The target is a ParB/Sulfiredoxin domain-containing protein from the Terrabacteria group.

Target sequence: MNVKRVNNYLDPRFERGILMQHGGYIIDDEFPCKFLIINKHEAIVDYHDYSNIEEIIDEFRFYSRHITIFYDVNNNLLKEYDEVLLDKVKINELQPSQFFVDESKVDAISTWARKEDDFIIPVIKINNEIIILDGHTRLYLANQLGINEIFIYEDSVDDYISYFVQEAKRRGIDSVKALKVLPHASYFEKWLGFCNEYFNQ

Starting minibinder: MSLEEFIDFAEENGGKFTFDEIHFLFQNLKKYIKKNKNVSPKIKKLFKKLRFFVRQFSSDDGFDDDDIFYIYR

In silico complex, binder last:
């Protein structure tokens, strides 16, 4: 079974509110599945009648680990995971693990992200630092909008993270404000180039 | 073709991969690792690489679906 998240905010197969929460999924390139996030920890799953809903939920939680309780459309419990705590923190306390932000993605996110509750960011805490794992573009936008505080949750990360943070610091990227905005072609070349250099050694 | 043979082929040929191909490989590797207790370090290294790129493709910080990647140059 192939479970793939829809990243296009204009995909006609899903309501805008579903796409804005990254809740739109396609199963086997054919069947839509949607996650409706109803609060900071719970979602309703509207899925095609597949025997392996756990695989679909596992793919959703790859991106949104803080959602821990899942119901079907009839309000029956499908799955429950261990609690994930949210903390409210200042954006200025966060250490990036990347260097660049794609200008076209900032523009796309700006069509829907408006409030601090729209920003729930996975992090890892190392040596009194709070390191951003995902959502650098969202945080860049939040900072531009004058949003000072957002929500975080702890998640796991592979061993690349210490090297990426060290490199961010070496480049002077010690805060969300320091992230460098690039046009897409330059972002792709420079960011992919860095990632390939690290992972294809 | 076994999984290790496929990985060796991809590494030797510096293949170009779409997001769909990387994502498909990632999901199959995840299932393989869950089933097997004795997974080689080579496969674990590839899995970590694919996991990183899949997250990057699908995140607001990541690459576009249309971007082509060289996993093994």
């Amino acid at each position: 079974m192939n479970v793939k998240r829809v990243n296009n905010y204009l995909d006609p197969r899903f309501e805008r509110g579903i796409l804005m929460q990254h809740g739109g999924y396609i199963i086997d390139d054919e069947f839509p599945c949607k996650f409706l996030i109803i609060n900071k920890h719970e979602a309703i799953v509207d899925y095609h009648d597949y025997s392996n809903i756990e695989e679909i939920i596992d793919e959703f939680r790859f991106y949104s680990r803080h959602i821990t309780i899942f119901y079907d459309v009839n309000n029956n419990l499908l799955k429950e995971y261990d609690e994930v705590l949210l903390d409210k923190v200042k954006i200025n306390e966060l250490q990036p693990s990347q260097f660049f932000v794609d200008e076209s993605k900032v523009d796309a996110i700006s069509t829907w992200a408006r409030k601090e509750d729209d920003f729930i960011i996975p992090v890892i805490k190392i040596n009194n630092e709070i390191i951003i794992l995902d959502g650098h573009t969202r945080l860049y936008l939040a900072n531009q909008l004058g949003i000072n505080e957002i929500f975080i949750y702890e998640d796991s990360v592979d061993d690349y993270i210490s090297y990426f943070v060290q490199e961010a610091k070496r480049r002077g990227i010690d805060s969300v404000k320091a992230l460098k905005v690039l046009p897409h072609a330059s972002y792709f070349e420079k960011w992919l180039g860095f990632c390939n250099e690290y992972f294809n050694q | 073709m076994s999984l290790e043979e496929f990985i060796d082929f991809a590494e030797e040929n510096g293949g170009k991969f779409t997001f769909d191909e990387i994502h498909f490989l990632f999901q199959n590797l995840k299932k393989y690792i869950k089933k097997n207790k004795n997974v080689s370090p080579k496969i674990k290294k590839l899995f970590k690489k694919l996991r990183f790129f899949v997250r990057q493709f699908s995140s607001d910080d990541g690459f576009d679906d249309d971007d082509i990647f060289y996993i093994y140059r």

The effect of each change is inferred from predicted structures, so structures and outcomes alike are computed, not measured.

The first round makes the binder replacements D61G and D67K. In a loop, D61 hydrogen-bonds to target G135, H136 and T137 but sits near the like-charged D134, while D67 rests on target F188. The variant is predicted to be better able to bind and becomes the current lead. G61 forms a backbone hydrogen bond with target N7, K67 lies against target H184 and F188, and binder F57 settles onto target F188, W191 and L192. Glycine may relieve repulsion and let the loop rearrange, though neither replacement is tested alone.

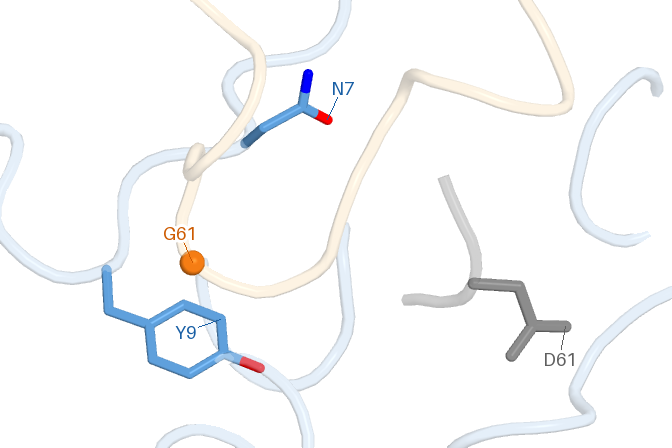
D61G with target N7 and Y9, the old binder overlaid on the new pose (old side chain gray, new residue orange, target blue). Here and below, any dashes link polar atoms that lie close in one sampled model; a bond that most other predictions lack is treated as absent in the text.

Next come F26R and R51K, in the second and third helices. Both original residues touch target F62, and R51 forms a salt bridge with target D158. Predicted binding persists essentially unchanged, so the lead stays. Those contacts survive, and R26 pairs with target E59 as binder K30 lets go of it, probably an even trade.

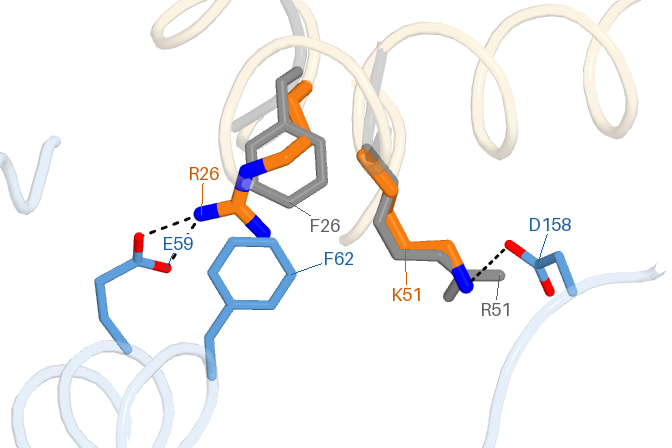
R51K and F26R with target E59, F62 and D158.

D20E and F57M alter an aspartate paired with target K4 and the ring lying on target F188, W191 and L192. Modelled binding after these replacements is weaker. E20 keeps the salt bridge, but M57 only grazes L192, suggesting that a flexible methionine covers this hydrophobic patch less well than a flat ring.

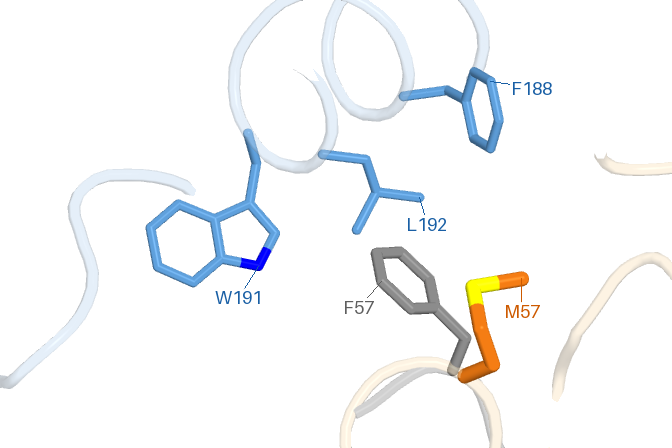
F57M with target F188, W191 and L192.

K31L and K67A remove two lysines: K31 bonds to target E55 and the M1 backbone, and K67 contacts target H184 and F188. Against the current lead, the result is predicted to be a poorer binder. L31 cannot form the salt bridge and A67 no longer reaches H184; either loss could be responsible.

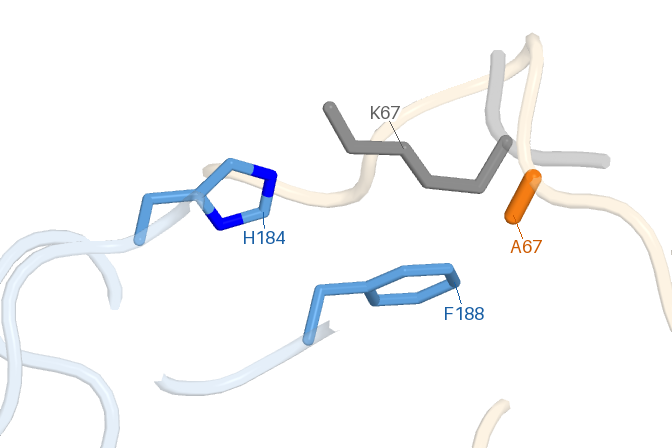
K67A with target H184 and F188.

K30E reverses a charge paired with target E59, while R73V changes a terminal residue with no stable target contact. The variant is expected to be about as able to bind, and is not kept. E30 now sits near E59, like charge beside like, which suggests that this particular salt bridge is dispensable. V73 remains unengaged.

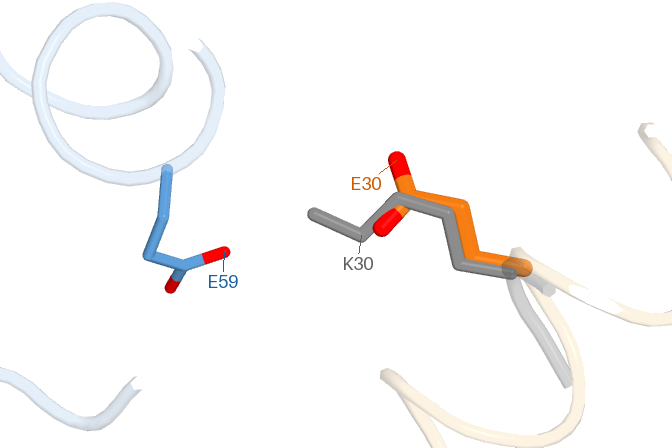
K30E with target E59.

K31M revisits the lysine paired with target E55, and S58D changes a serine that hydrogen-bonds to target Y63 and, through its backbone, R5. Predicted binding deteriorates. D58 keeps those bonds and adds a salt bridge to R5 and a hydrogen bond to target N7, but binder G62 and D65 lose their bonds to N7, and M31 hardly reaches E55. The losses apparently outweigh the gains.

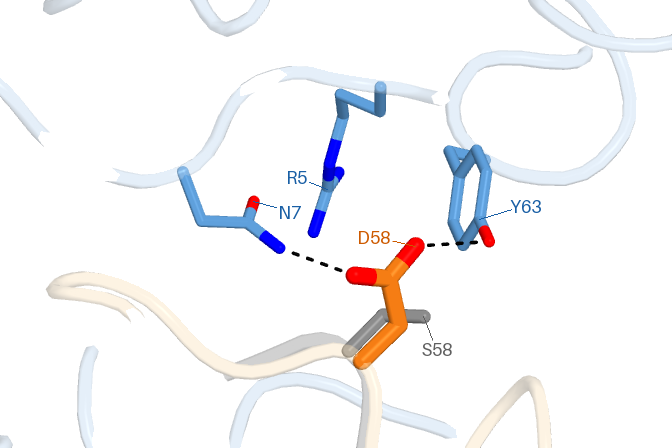
S58D with target R5, N7 and Y63.

R55E and K67D turn two positive residues negative, one resting on target F62, the other on target H184 and F188. Computed binding afterward is far weaker. Both new residues still touch those partners, so local contacts explain little. Added negative charge may be the problem, since the binder's third helix faces a region containing target D134, D155 and D158.

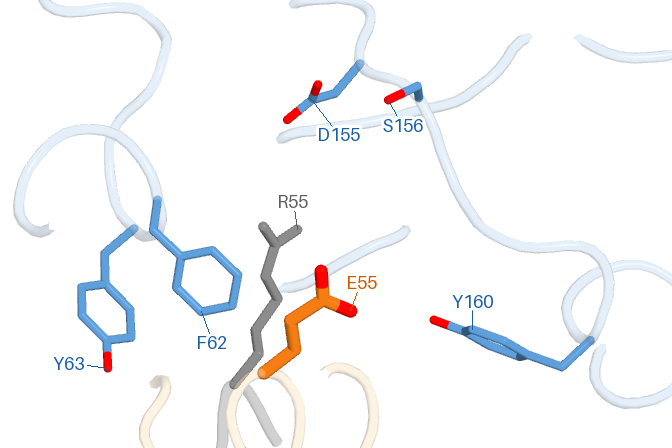
R55E with target F62, Y63, D155, S156 and Y160.

S58G and S59T fall where the third helix ends, with S58 bonded to target R5 and Y63, and S59 to target K105. The pair is predicted to make a poorer binder than the current lead. G58 has no hydroxyl for Y63, and T59 leaves K105 for R5 and Y63. Binder G61 also loses target N7, so the adjoining loop may be unsettled.

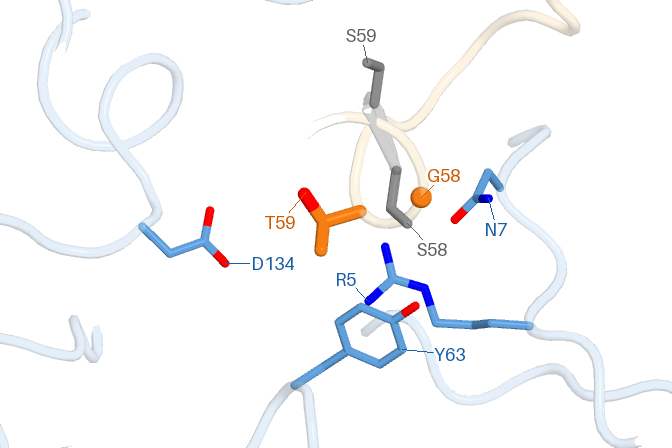
S59T and S58G with target R5, N7, Y63 and D134, the old binder overlaid on the new pose.

R51T and F57A shorten the arginine that contacts target F62 and D158 and the phenylalanine on target F188, W191 and L192. The variant is expected to be less able to bind. T51 keeps F62 but loses the salt bridge, and A57 leaves the hydrophobic patch. As with F57M, the missing ring is a plausible cause, though neither round isolates it.

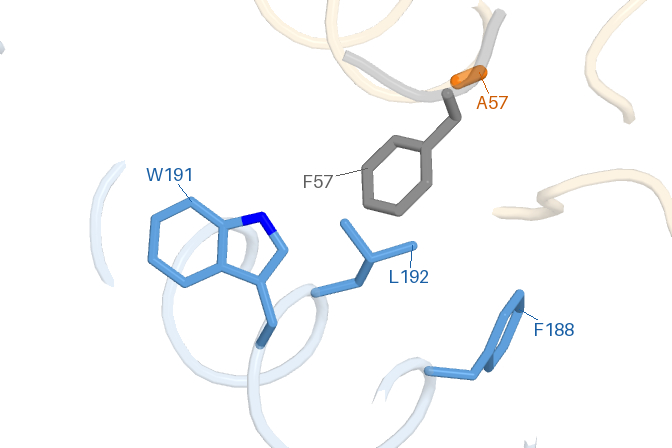
F57A with target F188, W191 and L192.

I71N and Y72K change two tail residues that only brush target N200. For this variant, modelled binding declines. The new residues brush N200 too, so direct contacts do not explain the result. The effect may be indirect, as binder S59 and G62 lose hydrogen bonds to target K105 and N7.

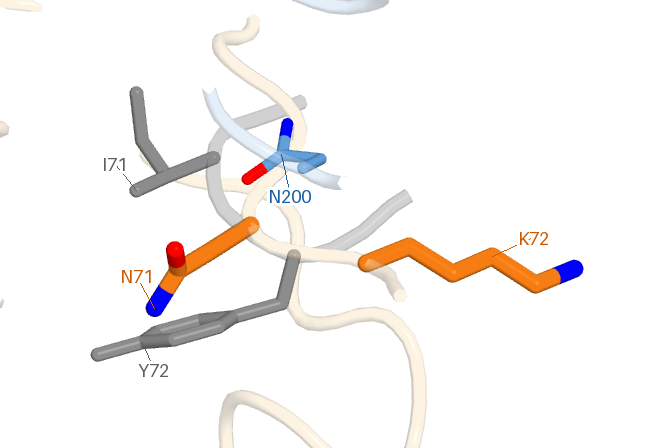
Y72K and I71N with target N200.

V54E and I68L replace residues in light contact, V54 with target F62 and Y63, and I68 with target F188 and L192. Predicted binding afterward is weaker. E54 hydrogen-bonds to Y63 and L68 leans on F188, but binder S58 loses its bond to Y63 and binder F57 slips off target F188 and W191. The new contacts seem to displace more useful ones.

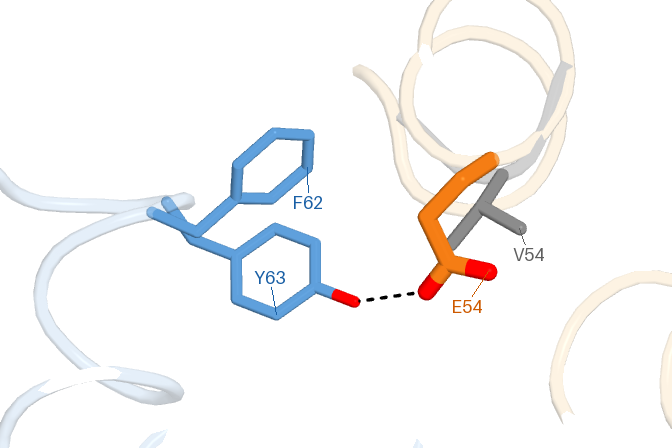
V54E with target F62 and Y63.

H23Y enlarges a histidine touching target K4 and the V3 backbone, and Y70I changes a strand residue whose backbone bonds to target N200. Against the current lead, this is predicted to be a poorer binder. Y23 engages both V3 and K4, yet binder Q27 loses its bond to V3 and I70 loses the bond to N200. Either could account for the decline.

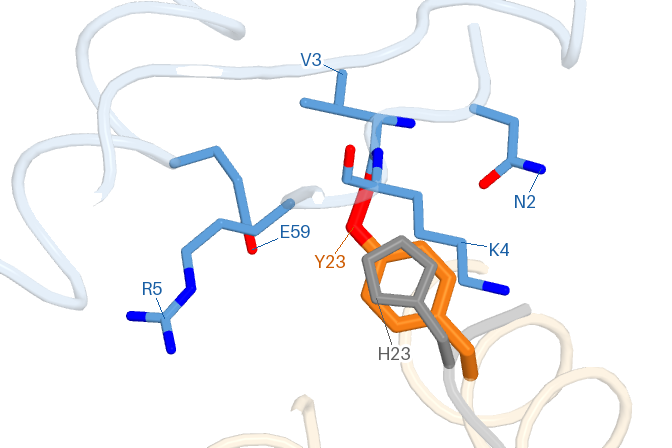
H23Y with target N2, V3, K4, R5 and E59.

Q27R and G62P follow. Q27, in the second helix, hydrogen-bonds to target E59 and the V3 backbone, while loop residue G62 shares a backbone bond with target N7. The variant is expected to be better able to bind, and both replacements join the current lead. R27 keeps the V3 bond and forms salt bridges with target E55 and E59, and P62 nestles against target Y9 and A108. Arginine plausibly suits the acidic pair, and proline may stiffen the loop, but their contributions cannot be separated.

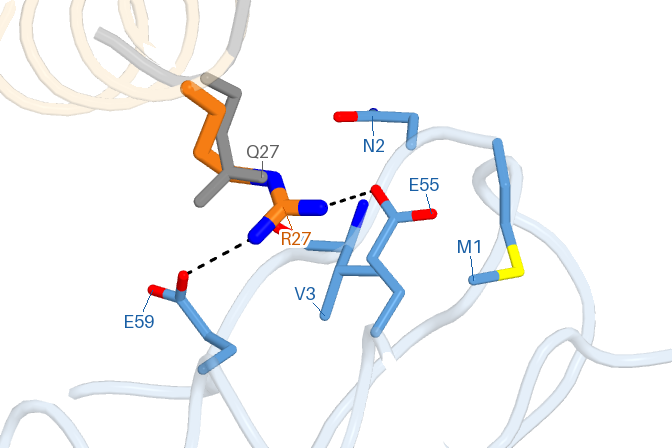
Q27R with target M1, N2, V3, E55 and E59.

On this lead, H23Y is combined with Q56E. H23 now hydrogen-bonds to target E59, and Q56 to target Q98, Y160 and the L133 backbone. Predicted binding deteriorates. Y23 trades E59 for target K4 and R5. E56 keeps Q98 and gains target W191, but loses the other bonds and lies near target D134, where repulsion is likely.

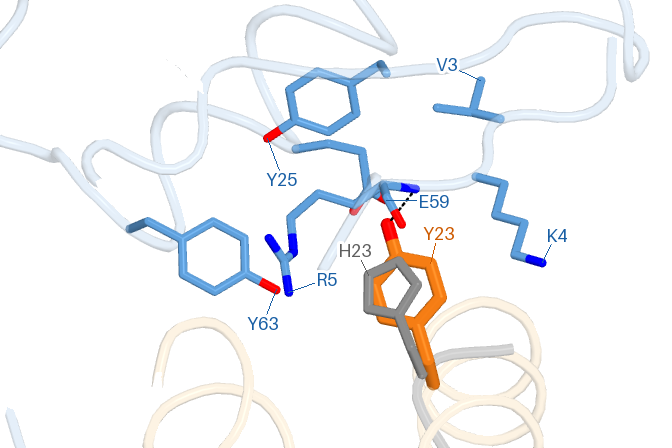
H23Y with target V3, K4, R5, Y25, E59 and Y63.

F19D changes a residue that skims target N7. Its companion, D60L, replaces an aspartate that pairs with target R138 and hydrogen-bonds to the target backbone from H136 to R138. Modelled binding afterward is far weaker. The pose shifts, L60 lies against target N7 and H22, and D19 finds no lasting partner. Leucine cannot reproduce the carboxylate's polar network, probably the main loss, although F19D may contribute.

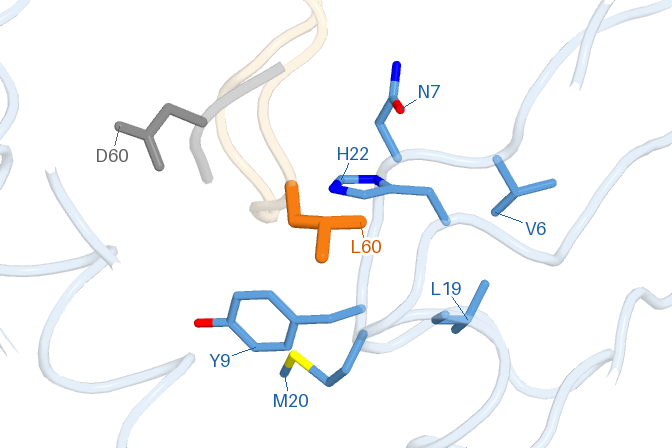
D60L with target V6, N7, Y9, L19, M20 and H22, the old binder overlaid on the new pose.

The best design carries Q27R, D61G, G62P and D67K. It is predicted to bind better than the start, and its interface is modelled with confidence.

Final sequence: MSLEEFIDFAEENGGKFTFDEIHFLFRNLKKYIKKNKNVSPKIKKLFKKLRFFVRQFSSDGPFDDDKIFYIYR

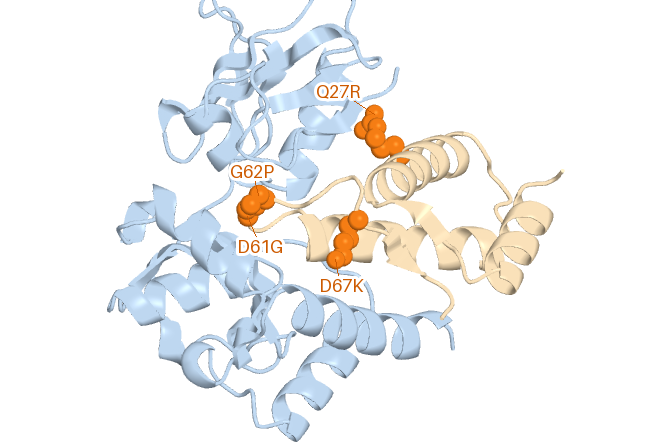
The final complex, target pale blue and binder pale orange, with side chains that differ from the start as orange spheres.

The predictions favor an aromatic face on the binder's third helix, with F52, F53 and F57 covering the target surface around F188, W191, L192, C195 and F199. They also favor positive side chains opposite the target's acids: binder R27 and K31 at the E55 and E59 patch, R51 at D158, and R55 at D155. The loop does best with aspartate at 60 against target H136 to R138, glycine and proline at 61 and 62, and lysine at 67 beside target H184. Neutral hydrogen-bonding residues suit binder positions 56 and 58.

Because replacements come in pairs, each preference is an inference. With that caution, the predictions argue against adding acids at binder positions 54 to 56, removing the ring at 57, placing tyrosine at 23, or making 31 or 60 hydrophobic.